Q: What is the target?

A: Protein 4.1, a chordate cytoskeletal protein, or possibly just one domain of it.

Q: The binder is a nanobody, numbered sequentially along its chain, and these are the sequences.

Target: MFLSGGPWDFTFNVKFYPPDPAQLTEDITRYYLCLQLRQDILTGRLPCSFATLALLGSYTVQSELGDYDPDLHGPDYITEFKLAPNQTKELEEKVVELHKTYRSMTPAQADLEFLENAKKLSMYGVDLHQAKDLEGVDITLGVCSSGLLVYKDKLRINRFPWPKVLKISYKRSSFFIKIRPGEVRSSCL

Starting design: EVQLVESGGGLVRAGGSLRLSCAASLRSSDLEIILMGWFRQDPGKEREFVAAISYSGGYISYPDSVKGRFTISKDNARNAVYLQMNNLKPEDTAVYYCAVKVYIYTLELQKTYWGQGTQVTVSS

A model of the two together, with the target as the first chain:
Amino acid sequence: MFLSGGPWDFTFNVKFYPPDPAQLTEDITRYYLCLQLRQDILTGRLPCSFATLALLGSYTVQSELGDYDPDLHGPDYITEFKLAPNQTKELEEKVVELHKTYRSMTPAQADLEFLENAKKLSMYGVDLHQAKDLEGVDITLGVCSSGLLVYKDKLRINRFPWPKVLKISYKRSSFFIKIRPGEVRSSCL
Amino acid sequence: EVQLVESGGGLVRAGGSLRLSCAASLRSSDLEIILMGWFRQDPGKEREFVAAISYSGGYISYPDSVKGRFTISKDNARNAVYLQMNNLKPEDTAVYYCAVKVYIYTLELQKTYWGQGTQVTVSS
């Protein structure tokens, strides 16, 4: 199977997505991972349901402010947070509702809860790149620890474990991936 | 368990600037700063929120009345928070209070400590 995209603006930015964030030894390391994931959410690289956005947003708010306290942060504090790519008033209200339920959760505990929920998302730890197939159709490549993922219109249409990926090459402005013949069947639908 | 020492207040003409400082002394290792901020109060009025910054720096907030003129900052190594106040107006005249929200591990609760206040007076 050959995939072509071009021109390839392919910069490998090293991002770390540990499979079990609870095993990290330092609270500050988990905080930085949260910051990375918050940005992934904002840019759409980490898709979340409304319920997951609200839950993760509530942990973000708890991490930064501590327990809900309108005397200290004001009643309209939620508008200062960037929690989602399309942040509706409905989402903000749900985040505030959840934030109000937390009692004595420390910033470190909130960060851990954020990560324990975020690590379960299907796109957690997947590094996305825009590309085109040989017919010029827009596709997205996902690079993760288990292999290479191919998406069309946000639907995963193929998955290639790294042992199945024989060669990665480029020629001029095209990027080509050679897959072991006749071995890979993946259902993305 | 937390002592707050404010400084930097005084008298300034309209359009002038002042920089307030607040240093927190944590008396115990079981304390963790979560949120730091500034409030102000005129006699006979309710205390007004002026600025807040999380210990991480990931959250900063101002009301519209000071946005663009005031800047909050912190120095975690010194447990200090600062308020740079530019383009001061007579309506900014007030007693300014530092506030620090802390998690107390031994009590499993959060508590806010307040400074004594520093007077800021802006003359026409």

Where is the site?

A: It spans the target's helical residues Glu64, Leu65, Leu72, His73 and Glu80, with loops carrying Gly66, Asp67 and Ser104. All structures and binding effects here come from computation, not measurement.

Q: One design puts tyrosine in place of the binder's Leu35 (CDR1) and histidine in place of Gln110 (CDR3). Leu35 touches target Leu65; Gln110 rests against target Gly66 and hydrogen-bonds to Asp67's side chain and backbone. Where does it land against the start?

A: Below it, as predicted. Tyr35 adds contact with target Leu72 and a hydrogen bond to His73, while His110 reaches Ser104 but loses the Asp67 backbone bond. Either swap could be responsible.

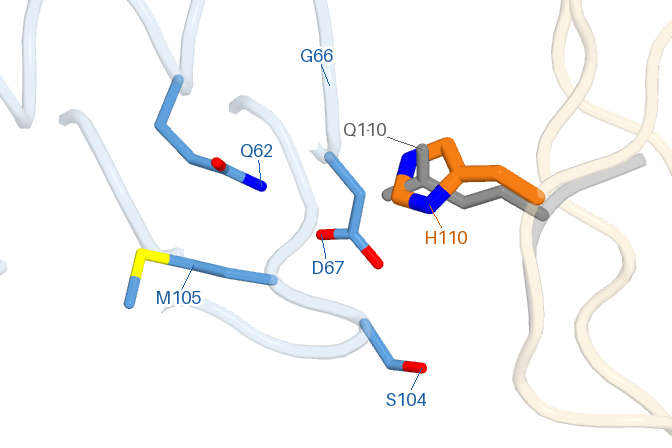
Histidine (orange) in place of Gln110 (gray), near target Gly66, Asp67 and Ser104 (blue). Only one of the repeated predictions is pictured each time, with dashes for its possible hydrogen bonds; the description keeps to bonds found in a majority of the models.

Q: Is asparagine in place of Ser61, a CDR2 residue touching target Glu80, predicted to bind better?

A: Yes. Asn61 keeps that contact and hydrogen-bonds to the target's His73 backbone, probably because its amide reaches farther than serine's hydroxyl. This becomes the working design.

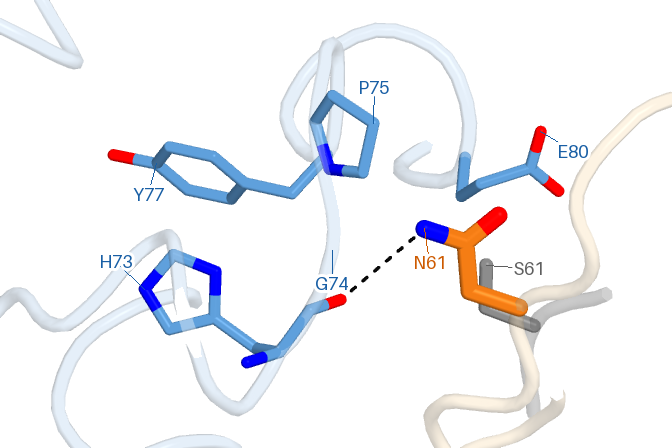
Asparagine in place of Ser61, near target His73 and Glu80.

Q: How does arginine in place of Gln110, the partner of target Gly66 and Asp67, affect binding strength?

A: Predicted strength drops sharply, and the complex cannot be modelled reliably. Although its charge complements Asp67, arginine may be too long here.

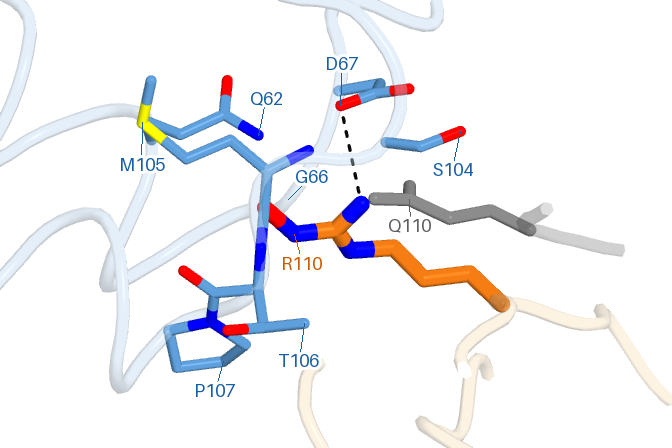
Arginine in place of Gln110, near target Gly66 and Asp67.

Q: Tyr59 in CDR2 lies against target Leu65, His73, Tyr77, Glu80 and Phe81, and hydrogen-bonds to His73's backbone. What comes of lysine in place of Tyr59?

A: Severely impaired predicted binding, with no dependable placement. A flexible, charged chain is probably a poor substitute for a ring in this largely hydrophobic patch.

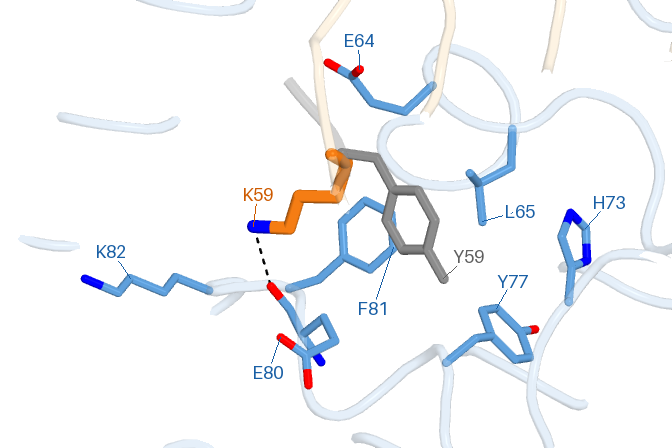
Lysine in place of Tyr59, near target Leu65, Tyr77 and Phe81.

Q: Ala52 in CDR2 only grazes target Leu72 and His73. Where does leucine in place of Ala52 land?

A: On par with the working design in the predictions, so alanine stays. Leu52 meets target His73, but the binder's Leu35 and Phe49 lose contact with it, perhaps cancelling the gain.

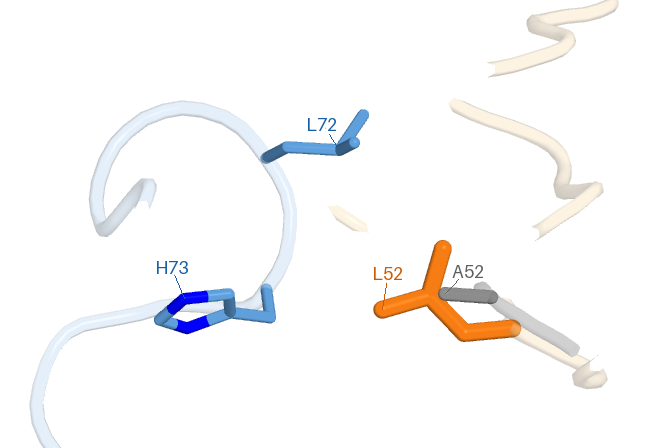
Leucine in place of Ala52, near target Leu72 and His73.

Q: Take glycine in place of Tyr59 and threonine in place of Lys101 (CDR3). Tyr59 covers the target's Leu65 and Phe81 patch; Lys101 touches target Leu72 and hydrogen-bonds to the Leu65 and Asp67 backbone. Is this predicted to bind better?

A: No, far worse, and its position on the target is uncertain. Glycine removes the ring and threonine probably cannot reach the backbone, but the two effects are inseparable here.

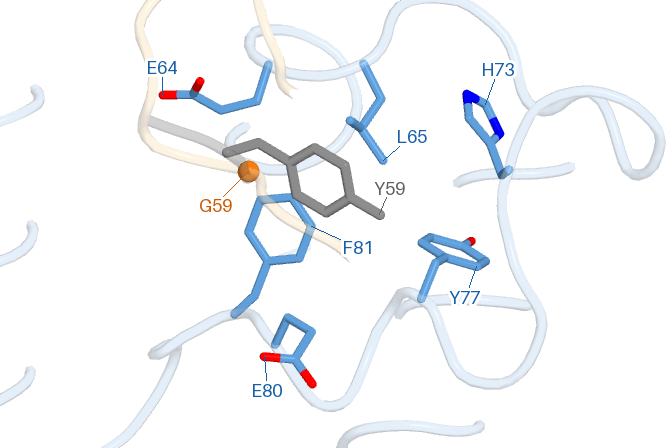
Glycine in place of Tyr59, near target Leu65, Tyr77 and Phe81.

Q: In CDR3, Tyr105 skims target Thr106, and Gln110 bonds to Asp67. What do histidine in place of Tyr105 and glutamate in place of Gln110 do to binding strength?

A: It is predicted to increase, and both swaps join the working design. His105 still only skims Thr106. Glu110 keeps the backbone bond but sets a negative charge near Asp67's own. These contacts don't explain the gain, and neither swap can be credited alone.

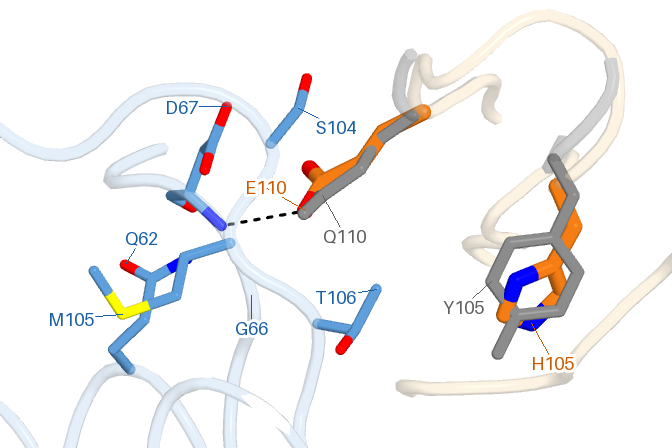
Glutamate in place of Gln110 and histidine in place of Tyr105, near target Asp67 and Thr106.

Q: Ala52 grazes target Leu72 and His73, while Asn61 touches Glu80 and now bonds to the backbone of both His73 and Pro75. How would you characterise valine in place of Ala52 with tyrosine in place of Asn61?

A: Binding is predicted to suffer. Val52 touches target His73, and Tyr61 lies against Gly74, Asp76 and Glu80 without either backbone bond. Losing those bonds is a plausible cause, though valine may contribute.

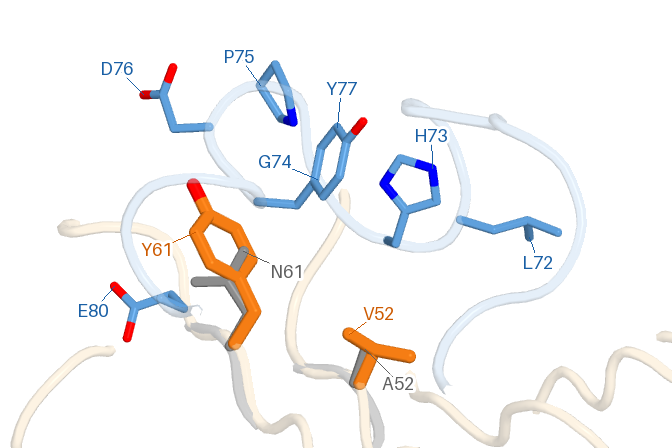
Tyrosine in place of Asn61 and valine in place of Ala52, near target His73 and Glu80.

Q: Where does tryptophan in place of Ala52 with asparagine in place of Ser54 land? Ala52 sits just off target Leu72 and His73; Ser54, also in CDR2, hydrogen-bonds to Glu64.

A: Far below the working design in the predictions, with no trustworthy binding arrangement. Tryptophan may crowd the interface, asparagine may disturb the Glu64 bond, or both.

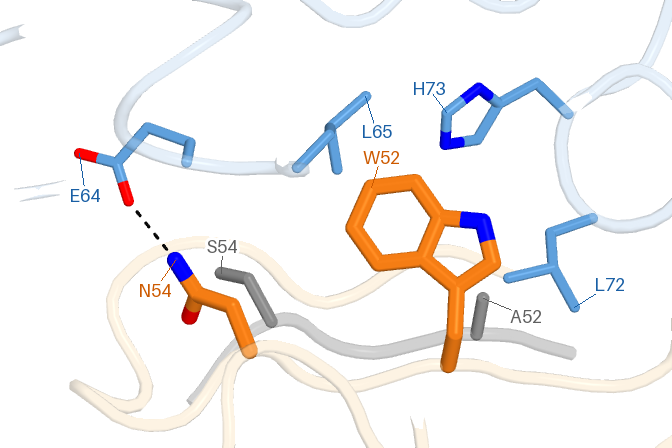
Tryptophan in place of Ala52 and asparagine in place of Ser54, near target Glu64 and His73.

Q: Is phenylalanine in place of Tyr59, with its five target neighbours and His73 backbone bond, predicted to bind better?

A: Yes, and it enters the working design. Phe59 keeps all five neighbours without the hydrogen bond. The ring seems to be what matters, and burying the hydroxyl may cost more than its bond returns.

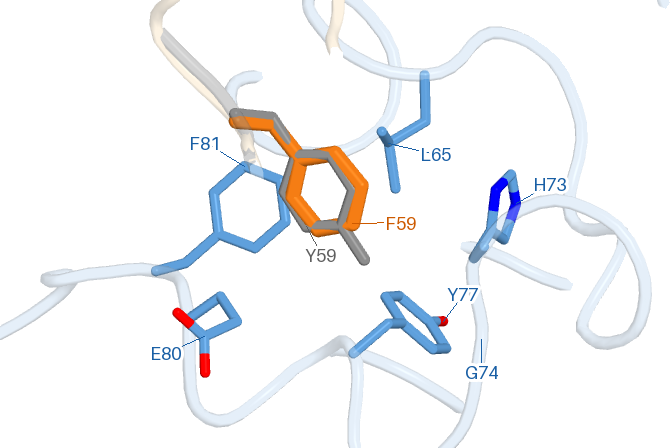
Phenylalanine in place of Tyr59, near target Leu65, His73, Tyr77 and Phe81.

Q: Leu109 in CDR3 brushes target Ser104. What impact does tyrosine in place of Leu109 have?

A: Predicted strength is about the same, so leucine stays. Tyr109 also just brushes Ser104, suggesting a peripheral position.

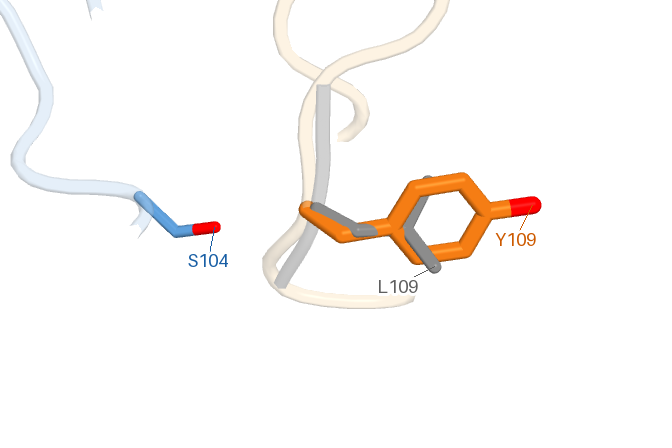
Tyrosine in place of Leu109, near target Ser104.

Q: What comes of serine in place of Asn61, which touches target Glu80 and bonds to the His73 and Pro75 backbone?

A: Greatly impaired predicted binding. Ser61 keeps the Glu80 contact but makes neither bond, and the binder's Phe49 loses target Leu72 and Pro75. This reversal supports the amide's role as an anchor.

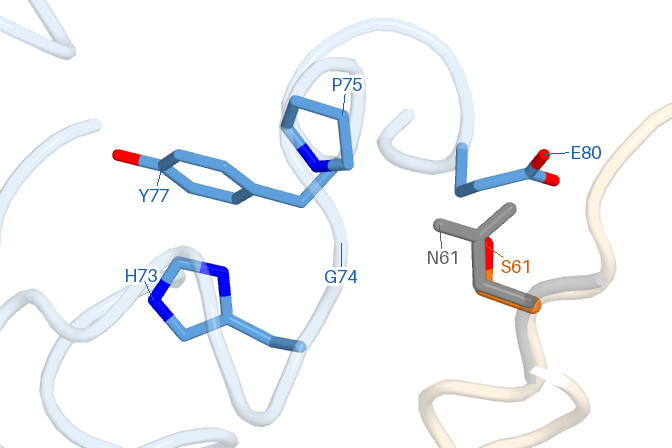
Serine in place of Asn61, near target His73, Pro75 and Glu80.

Q: Lys101 hydrogen-bonds to the target's backbone at Leu65 and Asp67. Where does tyrosine in place of Lys101 land?

A: Far below the working design, by prediction. Tyr101 touches target Leu72 but makes neither bond, and the binder's Thr112 and Trp114 lose Leu72. Lysine's slender reach and positive tip probably suit backbone carbonyls much better.

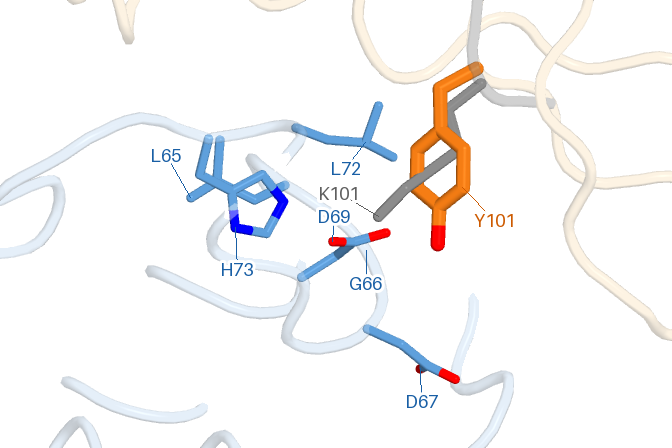
Tyrosine in place of Lys101, near target Leu65, Asp67 and Leu72.

Q: Leu35 now rests on target Leu72. Is tryptophan in place of Leu35 predicted to bind better?

A: No, much worse. Trp35 keeps Leu72 and adds packing and a backbone bond with target Leu65, yet the binder's Glu32, Phe39 and Phe49 each lose a contact. The large ring may push its neighbours out of position.

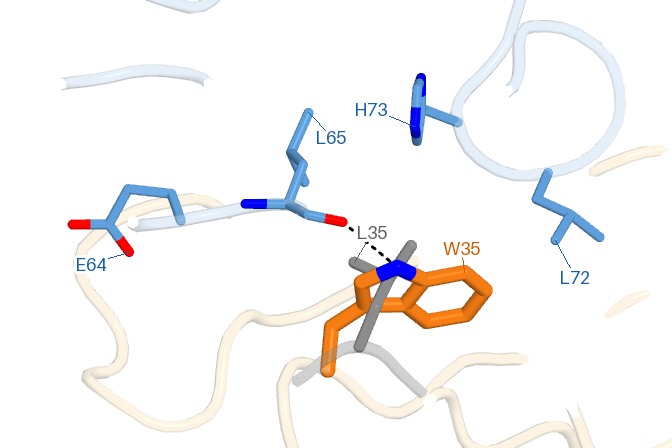
Tryptophan in place of Leu35, near target Leu65 and Leu72.

Q: Thr112 in CDR3 touches target Leu72. How does asparagine in place of Thr112 affect binding strength?

A: It is predicted to be essentially unaffected, so threonine stays. Asn112 gives up Leu72 for a hydrogen bond to target Asp69, apparently an even trade.

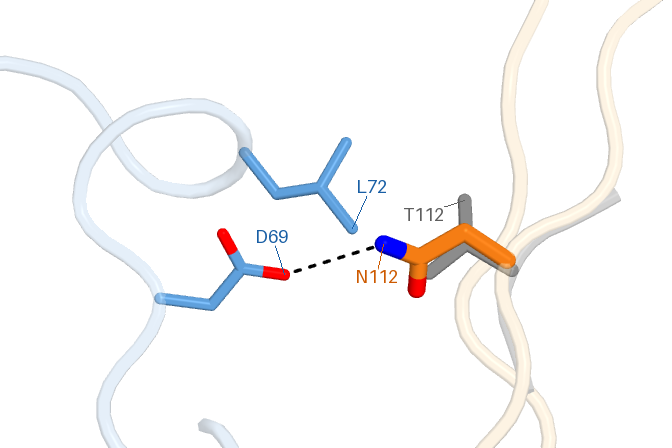
Asparagine in place of Thr112, near target Asp69 and Leu72.

Q: Ser54 bonds to target Glu64, and Glu110 lies against Gly66 and bonds to Asp67's backbone. How would you characterise aspartate in place of Ser54 with aspartate in place of Glu110?

A: Predicted binding is badly impaired, and no convincing complex emerges. Asp54 may repel target Glu64, and the shorter Asp110 may miss the backbone; either could account for it.

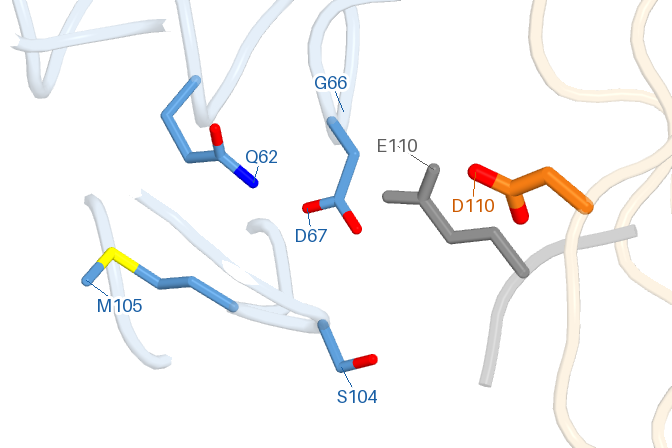
Aspartate in place of Glu110, near target Gly66 and Asp67.

Q: Which design is best overall?

A: The one carrying Phe59, Asn61, His105 and Glu110. It has a confidently modelled interface and is predicted to bind far better than the start.

Final design: EVQLVESGGGLVRAGGSLRLSCAASLRSSDLEIILMGWFRQDPGKEREFVAAISYSGGFINYPDSVKGRFTISKDNARNAVYLQMNNLKPEDTAVYYCAVKVYIHTLELEKTYWGQGTQVTVSS

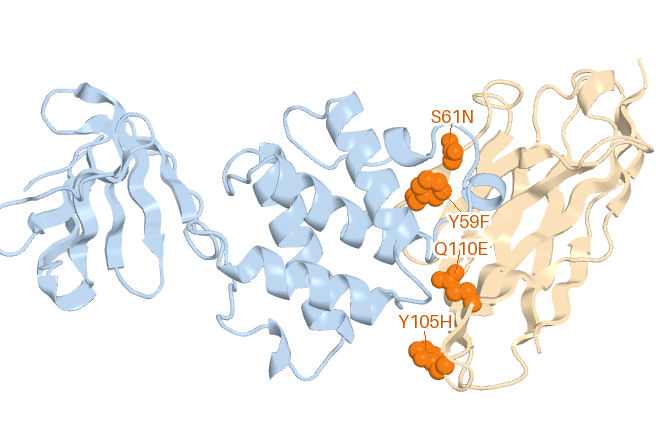
The final complex, with the target pale blue, the binder pale orange and the changed side chains as orange spheres.

Q: What does this target want from a binder?

A: The predictions favor hydrophobic packing combined with hydrogen bonds to the target's backbone. On the binder, that means phenylalanine at 59 against target Leu65, Tyr77 and Phe81, asparagine at 61 for the His73 and Pro75 backbone, and lysine at 101 for the Leu65 and Asp67 backbone. Glutamate at 110 also reaches Asp67, though its gain comes only alongside His105.

The best design keeps serines at 54 and 56 facing target Glu64, and surrounds target Leu72 with the binder's Leu35, Thr112 and framework residues Phe39, Phe49 and Trp114. Positions 52, 109 and 112 each tolerate a swap without benefit.

The predictions argue against losing the ring at 59, the amide at 61 or the lysine at 101, and against tryptophan at 35 or arginine at 110. Extra contacts from a larger side chain need not help if its neighbours lose theirs.